Designing a Minibinder Against a Bacillus DUF559 Domain-Containing Protein

The surface this binder covers runs along a helix near the C-terminus of a DUF559 domain-containing protein from Bacillus and extends onto the neighboring loops and a strand. It mixes nonpolar side chains with charged and polar ones. The binder has 68 residues arranged in three helices.

Target sequence: MVQNFQVWNEGPTPSFTARQVIKELNRLGREVYSVEGPAQEFRVGRLWLDTAYFFDYLKVNYEIDGPDHLKPERIKKDKRRDAFLKARGWIVVRISYKFVDEKGATAVAEWILDDLNKRIIDVLMKKCK

Starting binder sequence: MSEYERLARQIKRILRRYYREIKKAKKKGGSKKDIKAIKAKFAKELEKIWKTNRRIVMRVLVALLKKL

Predicted complex (target, then binder):
Amino acid sequence: MVQNFQVWNEGPTPSFTARQVIKELNRLGREVYSVEGPAQEFRVGRLWLDTAYFFDYLKVNYEIDGPDHLKPERIKKDKRRDAFLKARGWIVVRISYKFVDEKGATAVAEWILDDLNKRIIDVLMKKCK
Amino acid sequence: MSEYERLARQIKRILRRYYREIKKAKKKGGSKKDIKAIKAKFAKELEKIWKTNRRIVMRVLVALLKKL
């Protein structure tokens, strides 16, 4: 059984924008959602995940995309990364830096946690008999 | 009865109603659109409960996941 709530900051350094959102996810996890887990190195093959969450029957990776993700070579790399993760049962949710700039890191972290709850509900509704 | 137990019972009741409505719709030969509408209705109902007490409800949801 894996921890219900983990946010990783190991491996390659996340962007400044991603780090701000991760900081708020850790704070909200302690203060609002009463789920704590130590930061741990998290890898899927040779890929490092910034904001991976896993529960029974659910694996979700949130990616904060900076402006460099608009470059053609990065789009190709992102497609390969997403395909690799999806093949291994991960849901990949990409969030633009523009959304973070517009709403702020706290609001985006809240959005992520709300999205996670919606996905848990989806699993329960699919598997509840 | 604790707030956790009350909310857990409330959520379980909603899920049981959802299951009954899905079964009823499938028995009547309901379309994929009909099933999707039922799912959307009950997802919204659960979302309303979750927004009233995020701390306790997330604990309930995770606990229900583990029981699957």

All structures and binding effects here are computational predictions, with no experimental measurements behind them. Each design makes substitutions in the parent, meaning the best binder so far.

Design 1. In simulations of the complex, the L46E, L65E variant is predicted to bind far less favorably than the parent. In the parent, Leu46 of helix 2 rests on target Ile121, and Leu65 of helix 3 sits among target Phe55, Ile120, Val123 and Leu124. The variant has no reliable pose, so its contacts cannot be read. Burying carboxylates against nonpolar groups is a likely cost, though neither substitution is tested alone.

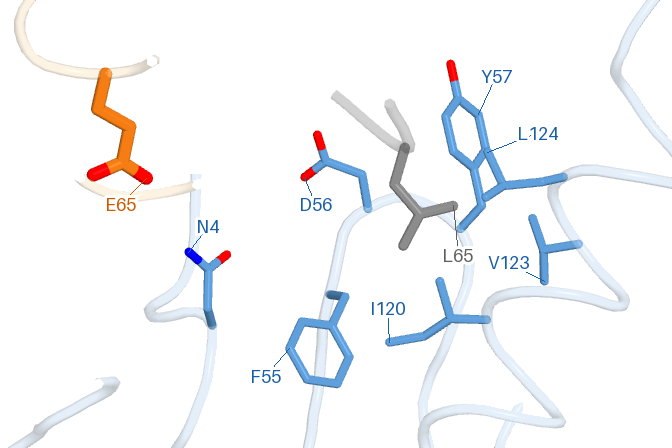
L65E, laid onto the parent's pose, near target Phe55, Ile120, Val123 and Leu124, with the old side chain gray, the new one orange and target residues blue. Each close-up shows one of several predicted models, with close polar atoms joined by dashes; only those that persist from model to model count as bonds in the text.

Design 2. The M58K, L61W variant is predicted to underperform the parent. In helix 3, Met58 lies against target Tyr33 and Asn117, whereas Lys58 touches only Val35. Trp61 keeps the leucine's contact with target Ile121, adds Ile120 and Leu124, and hydrogen-bonds to Asn117. Extra contacts do not guarantee a gain: the lysine's charge or the tryptophan's bulk may outweigh them.

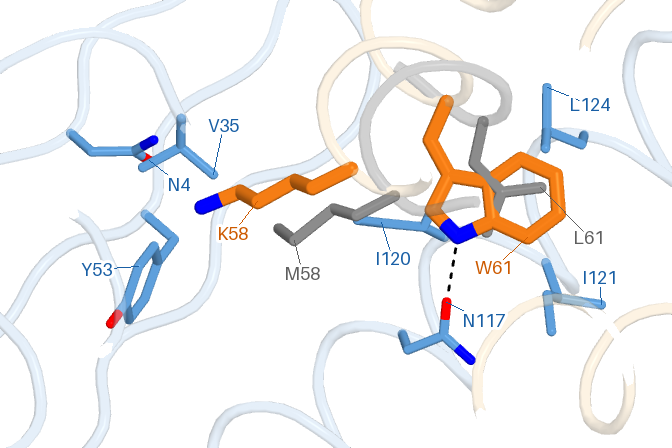
M58K and L61W with target Val35, Asn117, Ile120, Ile121 and Leu124.

Design 3. Predicted binding after V62I is better than that of the parent. Val62, in helix 3, contacts target Phe55; isoleucine keeps that contact and also reaches Val35. Binder Arg54 gains a hydrogen bond to target Tyr33. The added methylene plausibly fills nonpolar space while preserving the branched shape. V62I is carried forward.

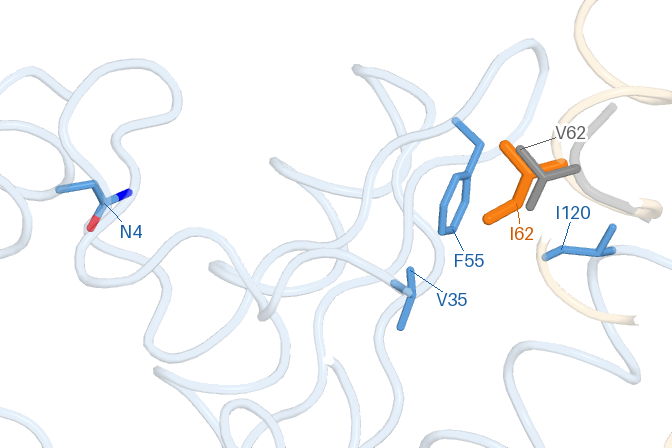
V62I with target Val35 and Phe55.

Design 4. For the Y18F variant, predicted binding stays essentially unchanged. Either ring at this helix 1 position leans on target Met125, suggesting that the hydroxyl adds little in this parent. Binder Arg55 gains hydrogen bonds to the backbone of target Arg30 and Glu31, without a net benefit. Tyr18 stays.

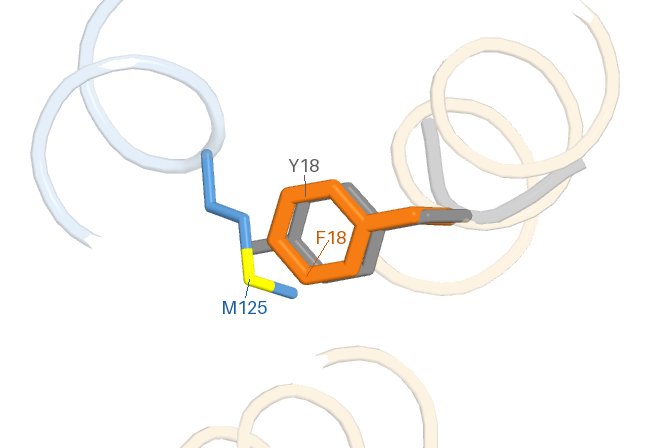
Y18F with target Met125.

Design 5. If L64Q and K66F are introduced, binding is expected to weaken. In helix 3, Gln64 still meets target Leu124, but offers a polar amide where leucine offered hydrocarbon. Lys66 lies against target Asp56, which Phe66 only grazes. Either could be a poorer chemical match, since the nonpolar partner now faces a polar group and the acid loses a positive neighbor.

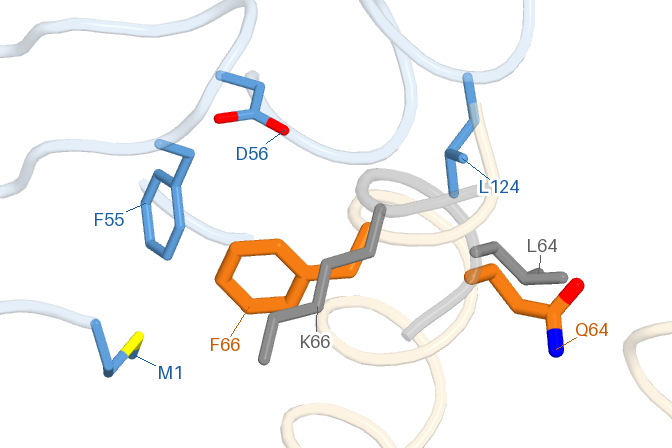
L64Q and K66F with target Asp56 and Leu124.

Design 6. What R55L with L61W does to modelled binding is reduce it sharply. Arg55, in helix 3, spans target Val32, Tyr33 and Ser34, with a backbone hydrogen bond to Val32; Leu55 keeps only the packing on Val32. Trp61 repeats its earlier contacts, while binder Leu64 and Leu68 lose target Leu124. The tryptophan may crowd its neighbors, but it has never been tested alone.

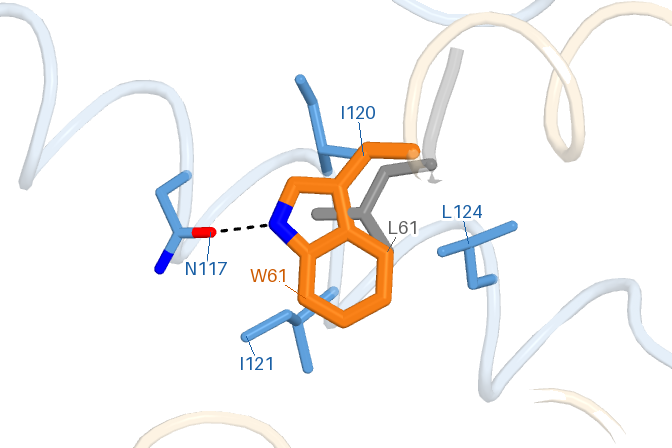
L61W with target Asn117, Ile120, Ile121 and Leu124.

Design 7. The F42Y, L68K variant is predicted to bind less favorably than the parent. Either ring at position 42, in helix 2, only brushes target Met125. The terminal Leu68 nestles against target Tyr57, Leu124 and Lys127, with a backbone hydrogen bond to Tyr57, while Lys68 merely skims Lys127 and Lys129. Lost packing and repulsion between lysines are plausible causes, although F42Y may contribute.

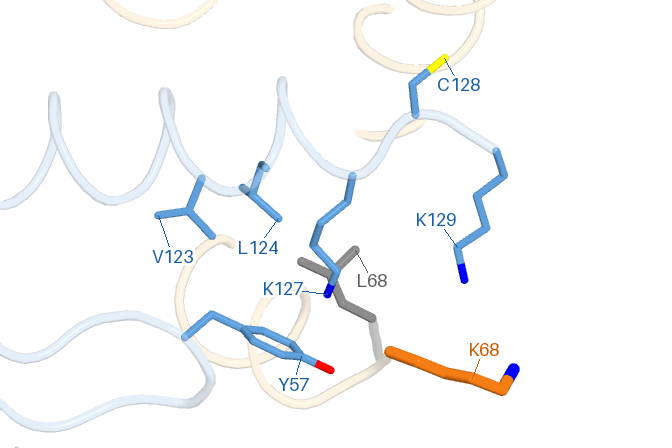
L68K with target Tyr57, Leu124, Lys127 and Lys129.

Design 8. The L46I, E47A variant's computed binding falls short of the parent's. In helix 2, Ile46 preserves the leucine's contact with target Ile121, but Ala47 loses the glutamate's contact with target Lys118 and finds no steady replacement. Removing an acid beside a lysine may cost attraction, and isoleucine, which branches close to the backbone, may suit the helix less well.

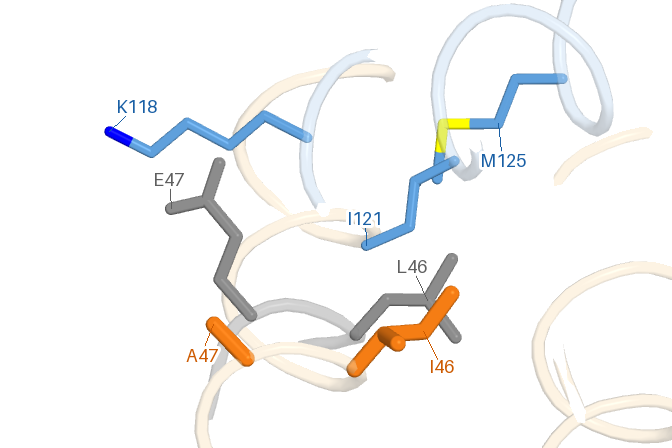
L46I and E47A with target Lys118 and Ile121.

Design 9. Predicted binding after K39R is on par with that of the parent. Lys39, in helix 2, makes only glancing contact with target Met125, and arginine adds an equally faint one with Lys126. Exchanging positive side chains at the rim seems to matter little, and Lys39 stays.

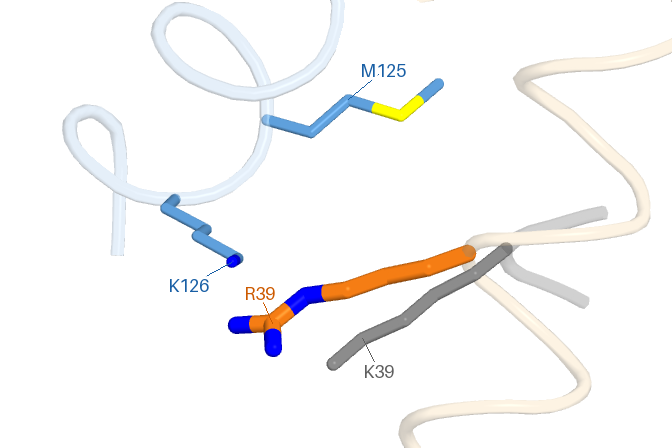
K39R with target Met125 and Lys126.

Design 10. For the W50Q variant, the prediction is that binding persists about unchanged. Trp50, in helix 2, covers target Asp114, Asn117, Lys118 and Ile121 and hydrogen-bonds to Asp114. Glutamine keeps that bond but packs only against Asn117. In this parent, a smaller hydrogen-bond donor appears sufficient. With no gain, Trp50 stays.

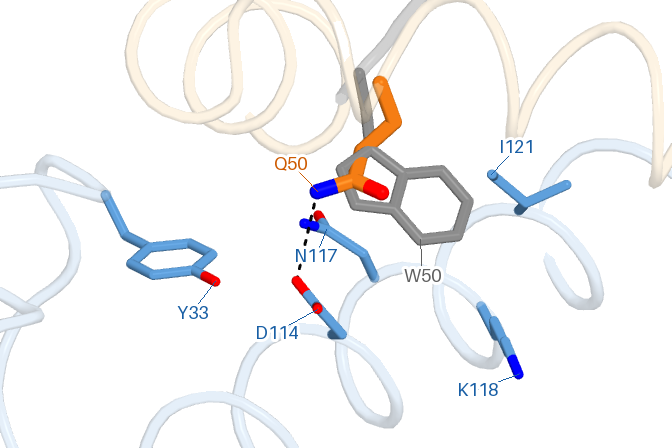
W50Q with target Asp114, Asn117, Lys118 and Ile121.

Design 11. If R54F and I62R are introduced, binding is predicted to weaken greatly. Arg54, in helix 3, hydrogen-bonds to target Tyr33 and forms a salt bridge with Asp114. Phe54 can do neither and settles against target Glu110 and Leu113. Arg62 keeps target Phe55 but loses Val35. Both look mismatched, with a nonpolar ring beside acids and a charge on a nonpolar patch, so the blame cannot be divided.

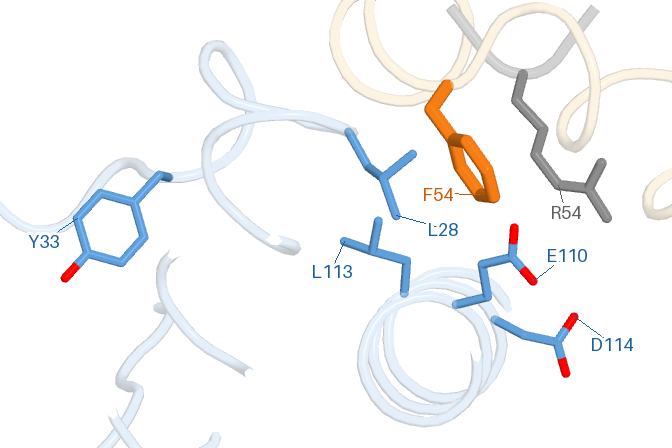
R54F with target Tyr33, Glu110, Leu113 and Asp114.

Design 12. What M58F with L65A does to predicted binding is improve it. Phe58 keeps the methionine's contacts with target Tyr33, Val35 and Asn117 and extends to Leu113 and Leu116. Ala65 gives up target Phe55, Ile120 and Val123, but retains Leu124, meets Tyr57 and makes a backbone hydrogen bond to Lys127. Binder Leu15 also reaches target Leu124 and Met125. The ring may fill its hollow more fully while alanine lets the helix settle differently. Neither can take sole credit, and both are carried forward.

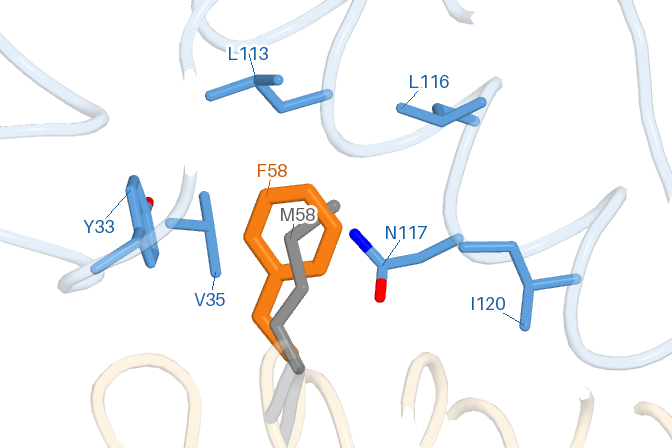
M58F with target Tyr33, Val35, Leu113, Leu116 and Asn117.

Design 13. In simulations, the Y18F, W50Q variant is predicted to bind far less favorably than the new parent. Phe18 keeps target Met125 and adds Cys128. Gln50 keeps Asn117, but loses the tryptophan's packing on target Tyr33 and Asp114 and, this time, the hydrogen bond to Asp114. Each substitution was neutral alone in the previous parent. That lost bond may matter, but the effect of combining them cannot be separated from the change of parent.

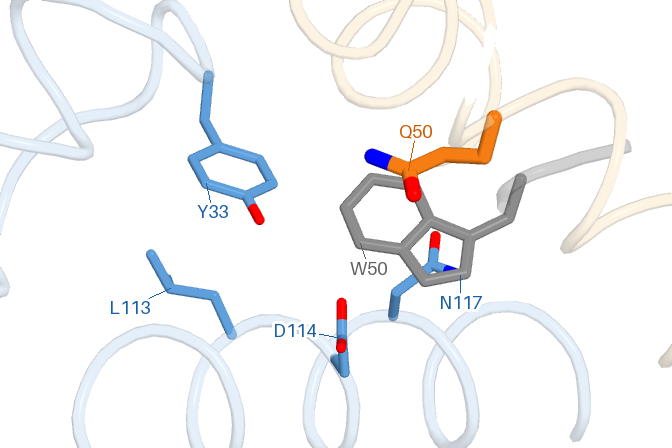
W50Q with target Tyr33, Asp114 and Asn117.

Design 14. The W50Q, R54P variant is expected to underperform the parent by a wide margin. Gln50 again touches only target Asn117. Pro54 rests on target Tyr33, but lacks the arginine's hydrogen bond to it and its salt bridges to Glu110 and Asp114. Neither position now bonds to the acidic patch, a likely cost, and proline may also distort helix 3.

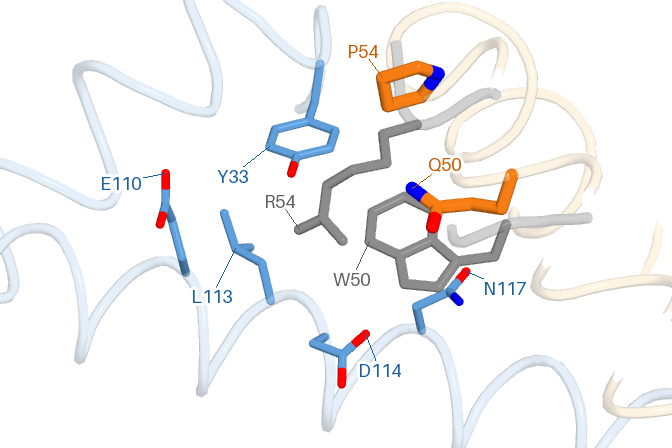
W50Q and R54P with target Tyr33, Glu110, Asp114 and Asn117.

Design 15. Computed binding after Y19Q is far worse than that of the parent. Tyr19, in helix 1, lies across target Cys128 and Lys129, whereas glutamine reaches only Cys128. Elsewhere, binder Leu15 loses target Met125, and binder Arg54 loses its hydrogen bond to target Tyr33. This single substitution suggests that the broad ring helps seat the binder against the target's tail.

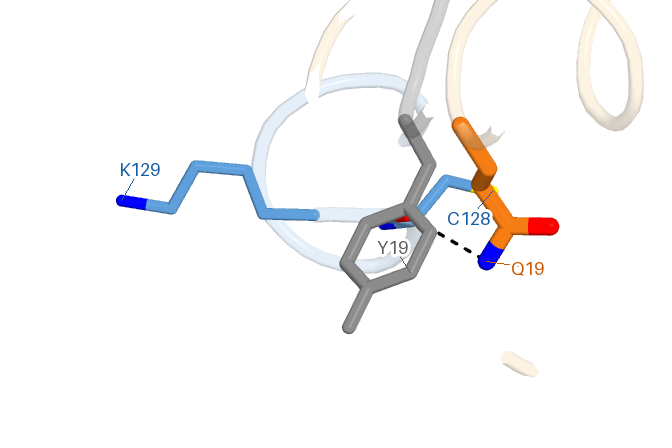
Y19Q with target Cys128 and Lys129.

Design 16. For the F58H, K66R variant, predicted binding deteriorates steeply. His58 gains a hydrogen bond to target Asn117 and keeps Val35 and Leu116, but loses Tyr33 and Leu113. Arg66 scarcely meets target Tyr57, on which the lysine rests. A smaller, more polar ring probably suits this largely nonpolar hollow less well, though K66R may share the cost.

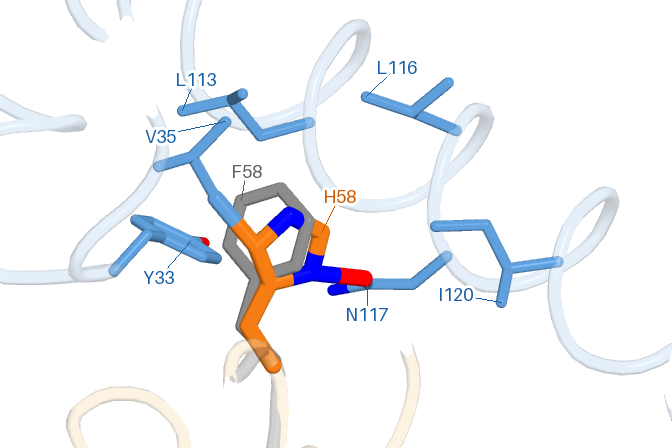
F58H with target Tyr33, Val35, Leu113, Leu116 and Asn117.

Design 17. If F42K is introduced, modelled binding weakens greatly. Lys42 actually makes firmer contact with target Met125 than the phenylalanine does, yet binder Tyr18, Ala43 and Leu46 all lose that same residue. Phe42 may therefore act indirectly, supporting the nonpolar cluster that helices 1 and 2 form around the methionine.

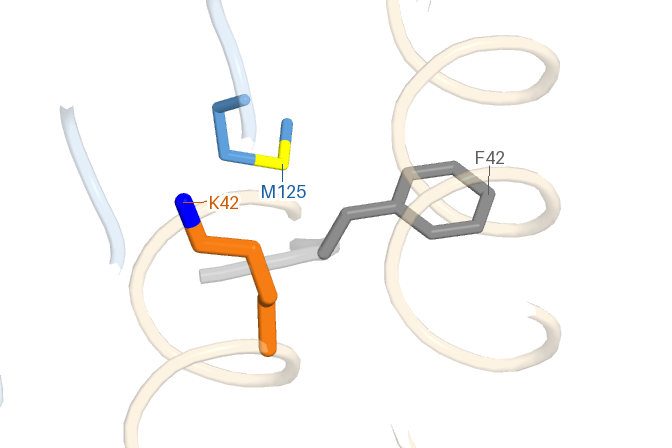
F42K with target Met125.

Design 18. What F42Y with R54P does to predicted binding is reduce it severely. Tyr42, like phenylalanine, just grazes target Met125. Pro54 again trades the hydrogen bond to target Tyr33 and the salt bridges to Glu110 and Asp114 for simple packing on Tyr33. Every design replacing Arg54 fares far worse, which points to its importance, although each carries another substitution.

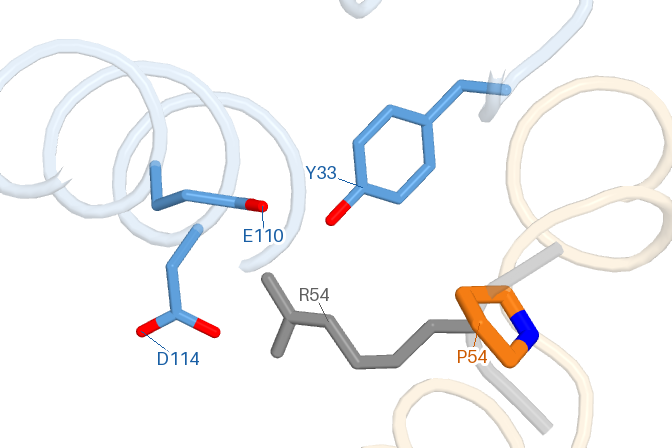
R54P with target Tyr33, Glu110 and Asp114.

The best binder overall is design 12, which carries V62I, M58F and L65A. It is predicted to bind far better than the starting binder, and its modelled interface is confident.

Final binder sequence: MSEYERLARQIKRILRRYYREIKKAKKKGGSKKDIKAIKAKFAKELEKIWKTNRRIVFRVLIALAKKL

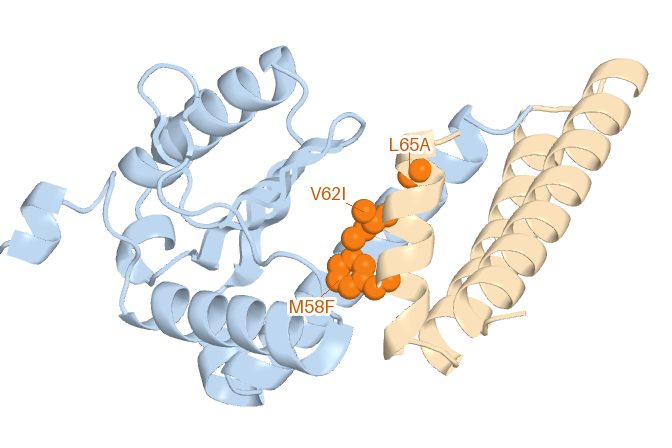
The final complex, with the target pale blue, the binder pale orange and the side chains that differ from the start shown as orange spheres.

Against this target, the predictions favor a nonpolar center on helix 3: Ile62 against target Val35 and Phe55, and Phe58 in the hollow by target Tyr33, Leu113 and Leu116, paired with a small Ala65 near target Leu124. Binder Leu46 and Leu61 cover target Ile121. At the target's tail they favor an aromatic Tyr19 against Cys128 and Lys129, and a nonpolar binder cluster around Met125, apparently supported by Phe42. At the acidic patch of target Glu110 and Asp114, they favor the positive charge of Arg54 and the hydrogen-bonding ring of Trp50. Glu47 remains beside target Lys118.

The predictions argue against lysine at binder position 42 and glutamine at 19. On the less direct evidence of paired substitutions, they also disfavor charges at 46, 58, 62, 65 and 68, histidine at 58, tryptophan at 61 and replacing Arg54. A substitution that appears harmless in one parent needs testing again when the parent or its companion substitutions change.